Biochemist: The target is thioredoxin-like protein 4A from Colletotrichum: MGSIVIPHLNSGWHVDQAILSEEERLVVIRFGRDADPSCMQQDEVLYRISERVKNFAVIYVCDIDQVPDFNQMYELYDPCTIMFFFRNKHMMVDFGTGNNNKVRRRHNPS

The starting nanobody, numbered sequentially, is: EVQLVESGGGLVQAGGSLRLSCVASGITSKIFFMAWYRQPPGNERDWVATILGERIFYADSVKGRFTVSRDNAKNTLYLQMNSLEPEDTATYYCWDFFDDIWGQGTLVTVSS

Computed backbone of the complex, before any changes:
């Protein structure tokens, strides 16, 4: 249900405009598919926290099949990827996996 | 499971300083995306500061007076509060983005 209510970015242009429109806030984009169970789980968390983070962040979702523009560039090979952008740059994340360009979900295996 | 425990609150005179700690247990990676919030008596919880990777963001009301830092060896997030004002009186909470959990809070009282 969270995936339905989170603003969708429906084209590469919309993704670019969302990132460029924020001078002082973090832009959070979930790349994936609304119907994927891992995206659904993540989107519920994102929706729940959206008011809490509004002073420093805005949250969007983007379908990687409908908007493939970034798939190779950002290596969007996982079913659900959360990326953080500040002033038109993505932020590096080190979860000890060697991939510093994306935020990984929690490592709770079960 | 991730748990957050704040400490370091207390009574301090205006102009004074306090350092708050938030110890995170059960976190699967080093401290990456966490925030400090505060709830003044009888009011809603307000954002204070956020750490995200190497970036730190501050609310306008605390810029220049409060500093966030972390010690990943101890899984601890700190809030150094200087030049405290009576308006800073609140229960201070740390919050973790990935698990969407709060600590129980630590009370800071700033007397005039």
């Amino acid at each position: 249900m969270g995936s339905i209510v989170i603003p969708h970015l429906n084209s590469g242009w919309h993704v670019d405009q969302a990132i460029l429109s924020e001078e002082e806030r973090l832009v959070v984009i979930r790349f994936g598919r609304d119907a994927d169970p891992s995206c659904m789980q993540q989107d519920e968390v994102l929706y729940r926290i959206s008011e809490r983070v509004k002073n420093f962040a805005v949250i969007y979702v983007c379908d990687i099949d409908q908007v493939p523009d970034f798939n190779q560039m950002y290596e969007l090979y996982d079913p659900c990827t959360i990326m953080f952008f500040f002033r038109n740059k993505h932020m590096m994340v080190d979860f000890g996996t060697g991939n510093n360009n994306k935020v990984r979900r929690r490592h709770n295996p079960s | 499971e991730v748990q957050l425990v704040e400490s370091g609150g207390g009574l301090v005179q205006a102009g004074g300083s306090l350092r708050l700690s938030c110890v995170a247990s059960g976190i699967t990676s080093k401290i990456f995306f966490m925030a400090w919030y505060r709830q003044p008596p009888g009011n809603e919880r307000d954002w204070v500061a956020t750490i995200l990777g190497e970036r730190i963001f501050y609310a306008d009301s605390v810029k220049g007076r409060f500093t966030v830092s972390r010690d990943n060896a101890k899984n601890t997030l700190y809030l150094q509060m200087n030049s405290l004002e009576p308006e800073d009186t609140a229960t201070y909470y740390c919050w973790d983005f990935f698990d969407d959990i709060w600590g129980q809070g630590t009370l800071v009282t700033v007397s005039s």

Structural biologist: However plausible, the structures and binding effects here are all computed, not measured.

Biochemist: In the binder's CDR3, Phe97 rests against target Leu46, Ile49 and Phe84, while Asp99 has no steady partner. Would you expect p.Phe97Asp + p.Asp99Tyr to destabilise the complex?

Structural biologist: Yes, it is predicted to be greatly destabilised, with no reliable placement of the binder. A charge among hydrophobic side chains is probably costly, though the swaps aren't separated.

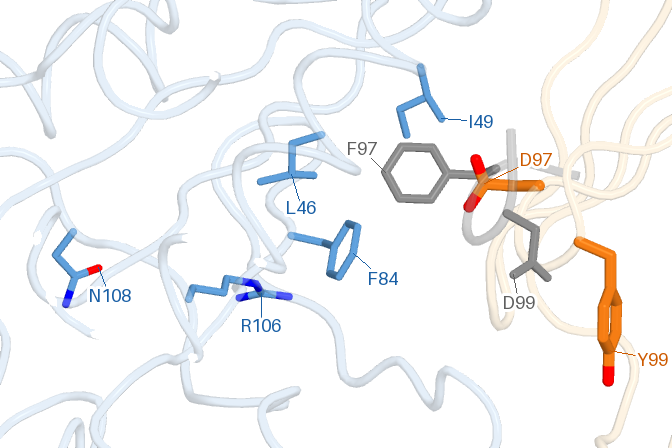
The p.Phe97Asp + p.Asp99Tyr swaps near target Leu46, Ile49 and Phe84, with old side chains gray, new ones orange and target residues blue. Each close-up shows one of several predicted models, with close polar atoms joined by dashes; some don't hold up in repeat predictions, and the text doesn't count them.

Biochemist: Binder Ser29, in CDR1, and Phe98, in CDR3, both touch target Phe95. Is p.Ser29Tyr + p.Phe98Lys + p.Asp99Thr beneficial for engagement?

Structural biologist: No, it looks inconsequential in the predictions, so the starting design stays. Binder Tyr29 meets target Phe95, which Lys98 only grazes, and Thr99 finds no partner. The new ring may offset the lost one.

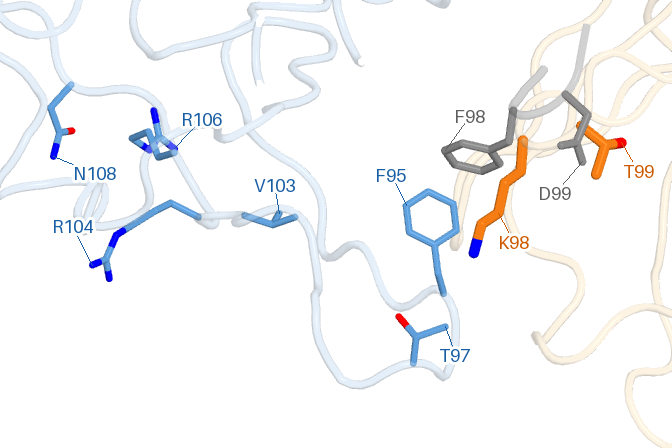
The p.Phe98Lys + p.Asp99Thr swaps near target Phe95 and Thr97.

Biochemist: Binder Lys30 has no steady contact, Phe32 touches target Val93, and Leu52, in CDR2, touches target Leu26, Phe84 and Met91. Is binding lower or higher after p.Lys30Arg + p.Phe32Asp + p.Leu52Ile?

Structural biologist: Higher, as modelled, and this becomes the running best. Binder Arg30 and Asp32 lack steady partners, while Ile52 keeps target Leu26 and Phe84. The binder shifts, bringing its Phe33 onto target Val93 and its Phe97 onto target Val53. That repacking may help, but no single swap can be credited.

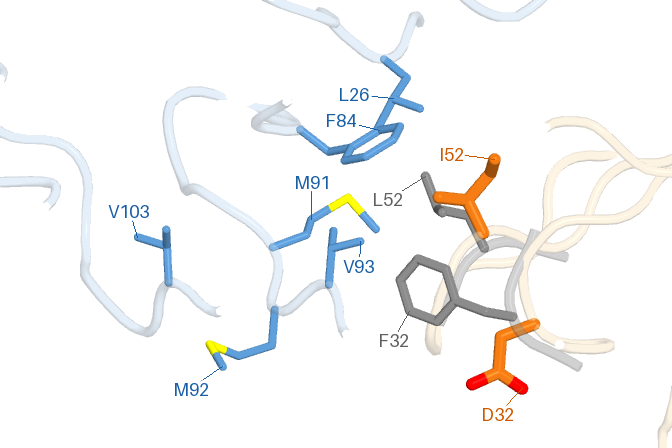
The p.Leu52Ile + p.Phe32Asp swaps near target Leu26, Phe84 and Val93.

Biochemist: Binder Phe57, in CDR2, covers target Leu26, Phe56 and Phe86, and binder Phe97 covers target Ile49, Val53 and Phe84. Would p.Phe57Leu + p.Phe97Tyr make the binder better?

Structural biologist: Probably not; predicted binding looks unchanged, and neither swap is kept. Binder Leu57 retains the same partners, and Tyr97 meets target Ile49 and Phe95 in a shifted pose. Both largely preserve hydrophobic character, which may explain the tolerance.

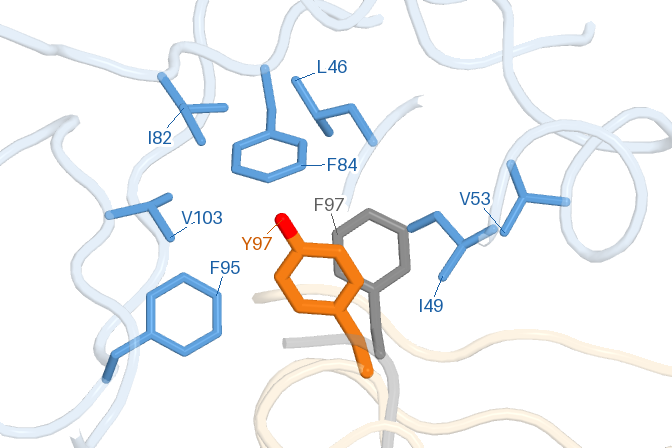
The p.Phe97Tyr swap near target Ile49, Val53, Phe84 and Phe95.

Biochemist: Binder Phe98 touches target Phe84 and Phe95, and binder Asp100 forms salt bridges with target Arg48 and Arg52. Real talk, is p.Phe98Val + p.Asp100Trp bad news for binding?

Structural biologist: Yes, predicted binding suffers badly, and no convincing pose emerges. Tryptophan cannot balance those helix arginines and valine has little reach, so either could contribute.

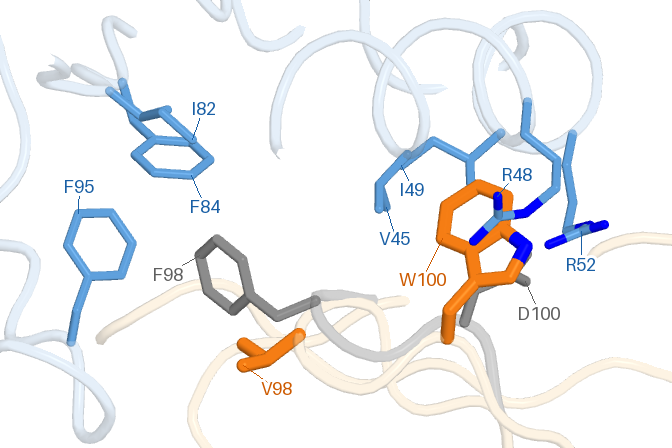
The p.Asp100Trp + p.Phe98Val swaps laid onto the earlier design's pose, near target Arg48, Arg52, Phe84 and Phe95.

Biochemist: Binder Phe33, in CDR1, touches target Phe84 and Val93, and Trp95, in CDR3, lies against target Ile49, Arg52 and Val53. How does predicted affinity change with p.Phe33Trp + p.Trp95Ile?

Structural biologist: It falls steeply, and the binder's position becomes uncertain. Isoleucine probably cannot replace the broad indole against the helix, and binder Trp33 may add crowding.

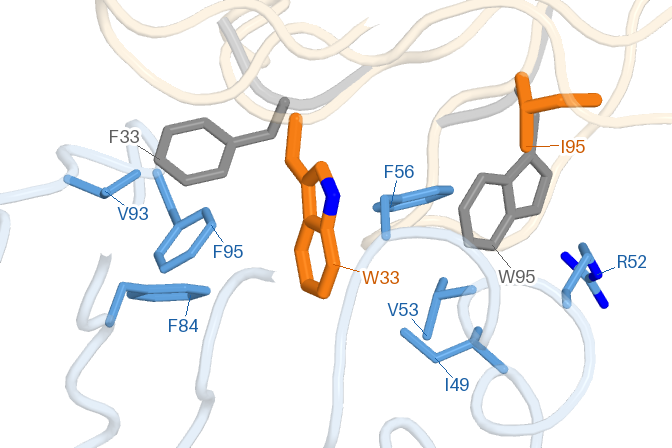
The p.Phe33Trp + p.Trp95Ile swaps near target Ile49, Arg52, Val53 and Phe84.

Biochemist: Binder Arg55, in CDR2, lies on target Phe86 and Met91, beside binder Phe57 on target Leu26, Phe56 and Phe86. Would you expect p.Arg55Leu + p.Phe57Leu to destabilise the complex?

Structural biologist: No, it is likely stabilised, giving a new running best. Binder Leu55 keeps both partners, Leu57 touches target Phe86, and a shift returns binder Phe33 to target Leu26 and Phe56. These nonpolar strand residues plausibly prefer leucine to a charge, although both swaps may matter.

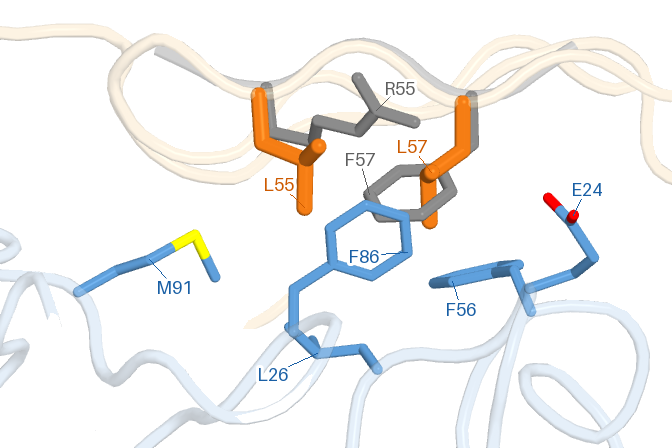
The p.Phe57Leu + p.Arg55Leu swaps near target Leu26, Phe86 and Met91.

Biochemist: Binder Trp95 still lies along the target helix, and Asp100 pairs with its arginines. Is p.Trp95Glu + p.Asp100Trp beneficial for engagement?

Structural biologist: No, it is predicted to be highly detrimental, leaving no trustworthy pose. Exchanging the places of acid and ring probably sacrifices both packing and charge pairing.

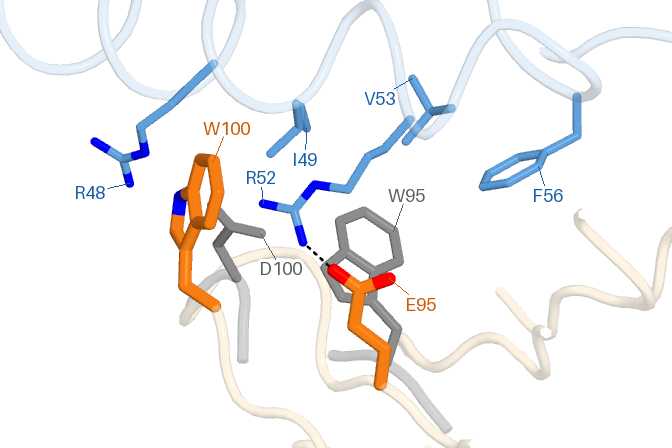
The p.Asp100Trp + p.Trp95Glu swaps near target Arg48, Ile49, Arg52 and Val53.

Biochemist: Binder Ile52 touches target Leu26 and Met91, and Trp95 keeps its helix contacts. Is binding lower or higher after p.Ile52Trp + p.Trp95Asp?

Structural biologist: Lower, by prediction. Binder Asp95 gains a salt bridge to target Arg52 but abandons Ile49 and Val53. Binder Trp52 reaches target Leu26, Phe56 and Phe84, which binder Phe33 loses as the pose moves. The charge pair apparently cannot repay the lost packing.

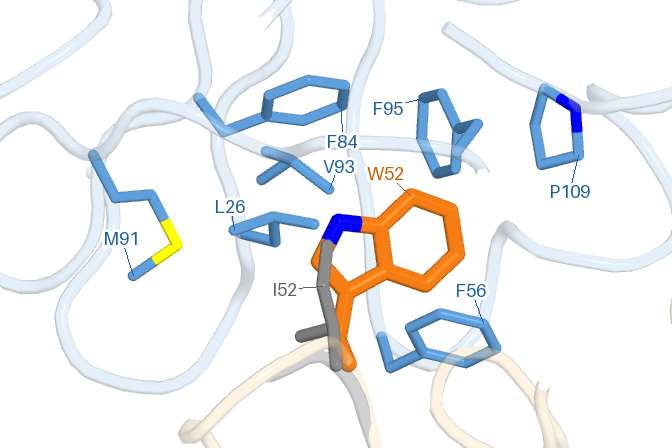
The p.Ile52Trp swap near target Leu26, Phe56, Phe84 and Met91.

Biochemist: Binder Arg30 has no steady partner, while Trp95 spans target Ile49, Arg52 and Val53. Would p.Arg30Lys + p.Trp95Tyr make the binder better?

Structural biologist: Probably not; the prediction is far worse. Binder Tyr95 hydrogen-bonds to target Arg52 but loses Ile49 and Val53, and the pose shifts. Binder Lys30 also lacks a partner, so the smaller ring is the likelier cause.

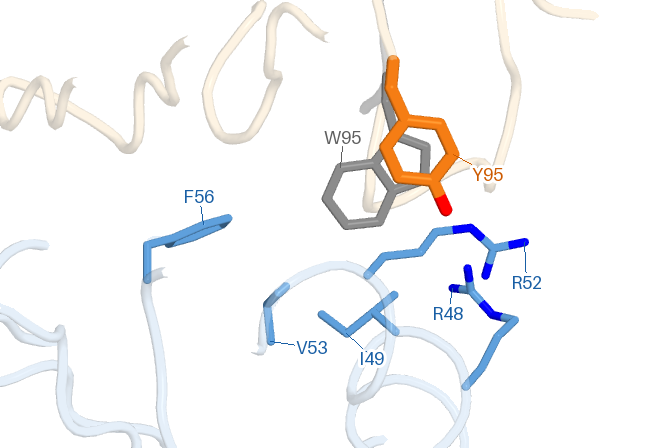
The p.Trp95Tyr swap near target Ile49, Arg52 and Val53.

Biochemist: Binder Ile52 and Leu55 together cover target Leu26, Phe86 and Met91, and binder Phe98 touches target Phe84 and Phe95. Is p.Ile52Asn + p.Leu55Tyr + p.Phe98Ile bad news?

Structural biologist: Yes, modelled binding suffers heavily. Binder Asn52 and Tyr55 both lose target Met91, and Ile98 loses target Phe95. The binder shifts, taking its Phe97 off target Ile49. Thinner hydrophobic coverage is a plausible reason.

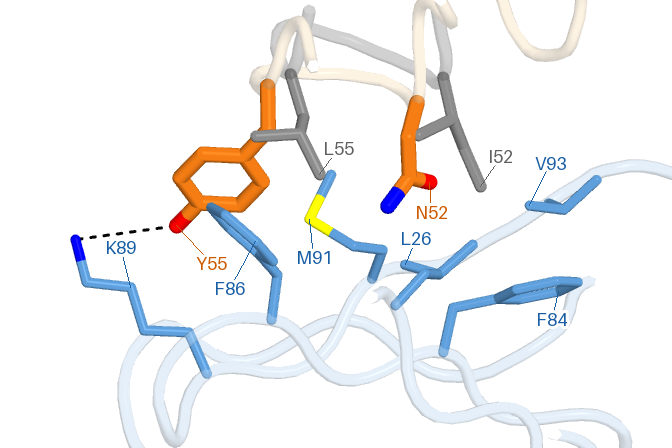
The p.Leu55Tyr + p.Ile52Asn swaps near target Leu26, Phe86 and Met91.

Biochemist: Binder Phe33 now touches target Leu26, Phe56 and Phe84, and Asp99 remains unpartnered. Describe the change in predicted affinity from p.Phe33Val + p.Asp99Arg.

Structural biologist: It rises, and this mutant becomes the running best. Binder Val33 touches target Phe84 and Val93, while Arg99 has no steady contact. Binder Phe97 gains target Val28, and binder Phe98 gains target Ile82. The smaller valine may let those rings settle against the strands, though an effect of the charge reversal cannot be excluded.

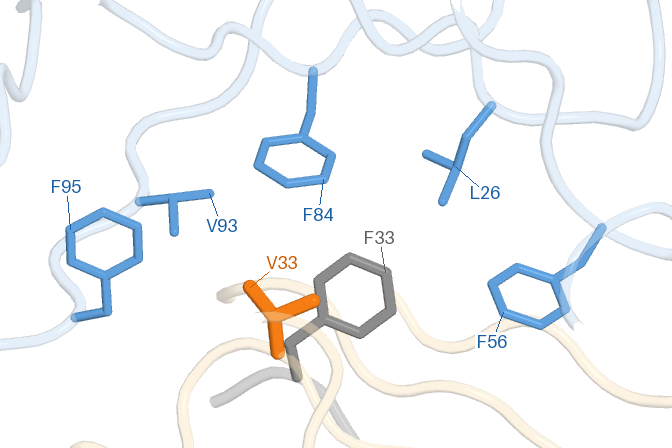
The p.Phe33Val swap near target Leu26, Phe56, Phe84 and Val93.

Biochemist: Binder Leu55 touches target Phe86 and Met91, and binder Leu57 touches target Leu26 and Phe86. Would you expect p.Leu55Ser + p.Leu57Phe to destabilise the complex?

Structural biologist: Yes, it is likely destabilised. Binder Phe57 keeps the same partners, but Ser55 merely brushes target Met91, and binder Phe97 loses target Val28. Serine seems too small and polar for this patch.

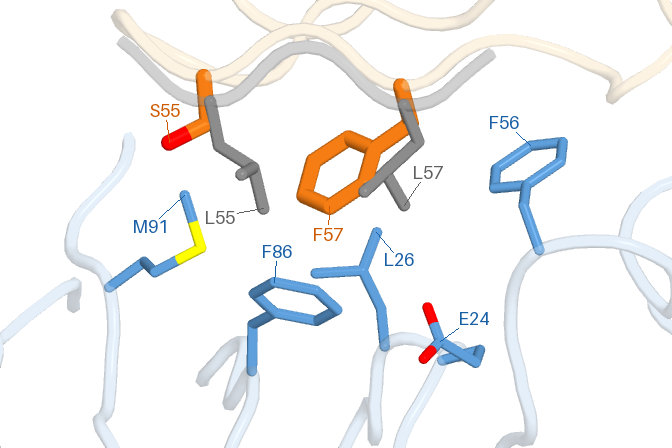
The p.Leu57Phe + p.Leu55Ser swaps near target Leu26, Phe86 and Met91.

Biochemist: Binder Leu57 sits as before, and Phe98 now contacts target Ile82, Phe84, Val93 and Phe95. Is p.Leu57Phe + p.Phe98Ser beneficial for engagement?

Structural biologist: No, it is computed to be strongly detrimental. Binder Phe57 again keeps its partners, but Ser98 retains only target Phe95, and binder Phe97 loses target Val28. Emptying that hydrophobic site probably matters most. Lysine was tolerated there earlier, but alongside other swaps and before the ring had these wider contacts.

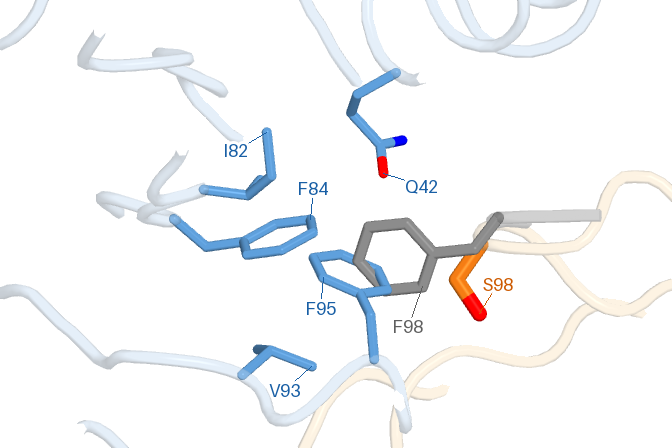
The p.Phe98Ser swap near target Ile82, Phe84, Val93 and Phe95.

Biochemist: In CDR2, binder Thr50 touches target Phe56, and Leu57 bridges target Leu26 and Phe86. Is binding lower or higher after p.Thr50Val + p.Leu57Gln?

Structural biologist: Lower, as modelled. Binder Val50 keeps its contact, while Gln57 loses target Leu26. The polar amide may suit this surface poorly, though the swaps aren't separated.

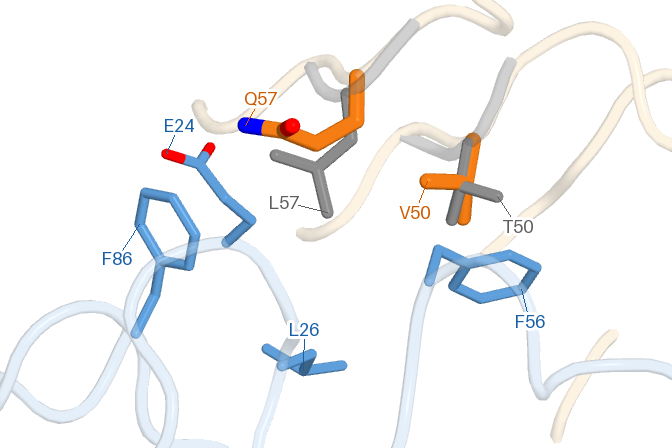
The p.Leu57Gln + p.Thr50Val swaps near target Leu26, Phe56 and Phe86.

Biochemist: Binder Gly53 and Ile56, both in CDR2, make no steady target contact. Would p.Gly53Ser + p.Ile56Thr make the binder better?

Structural biologist: Probably not; predicted binding looks unchanged, so the running best stays. Binder Ser53 just grazes target Met92 and Thr56 has no partner, suggesting that both are peripheral.

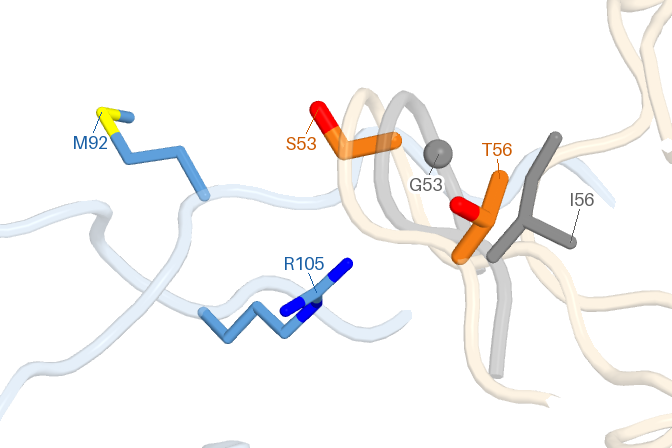
The p.Gly53Ser + p.Ile56Thr swaps near target Met92 and Arg105.

Biochemist: Which design comes out best overall?

Structural biologist: The one carrying p.Lys30Arg + p.Phe32Asp + p.Phe33Val + p.Leu52Ile + p.Arg55Leu + p.Phe57Leu + p.Asp99Arg. It is predicted to bind far better than the starting design, with a confidently modelled interface.

Its sequence is: EVQLVESGGGLVQAGGSLRLSCVASGITSRIDVMAWYRQPPGNERDWVATIIGELILYADSVKGRFTVSRDNAKNTLYLQMNSLEPEDTATYYCWDFFRDIWGQGTLVTVSS

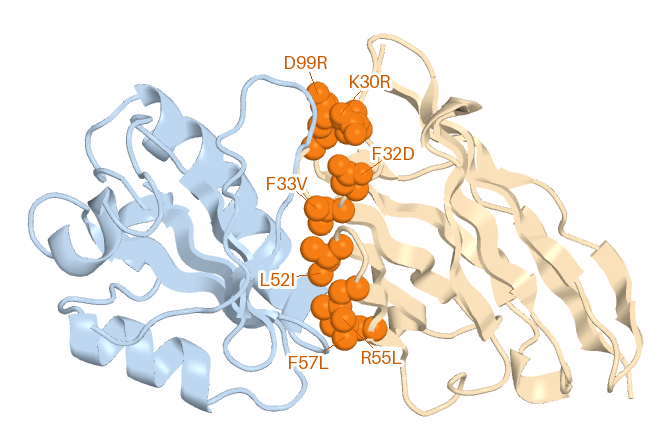
The whole final complex, with the target pale blue, the binder pale orange and side chains that differ from the start as orange spheres.

Biochemist: What does this target want from a binder?

Structural biologist: The predictions favor broad hydrophobic coverage with well-placed charges. At the target helix, they favor binder Trp95 against Ile49, Arg52 and Val53, and binder Asp100 pairing with Arg48 and Arg52. The binder's Phe97 links helix and strands, where tyrosine also seems tolerated, and its Phe98 fills the site around target Ile82, Phe84, Val93 and Phe95.

Across the target strands, they favor aliphatic side chains: binder Val33, Ile52, Leu55 and Leu57. In the final model, binder Arg30 also forms a salt bridge with target Asp94, though that contact was not steady earlier. The binder's framework residues Tyr37, Trp47 and Trp102 contact target Arg52, Asn55 and Phe56, but were never varied.

Every mutant replacing binder Trp95 or Asp100 is predicted to fare worse, always with accompanying swaps. The predictions also argue against an acid at binder position 97, small side chains at 98, and polar ones at 52, 55 or 57.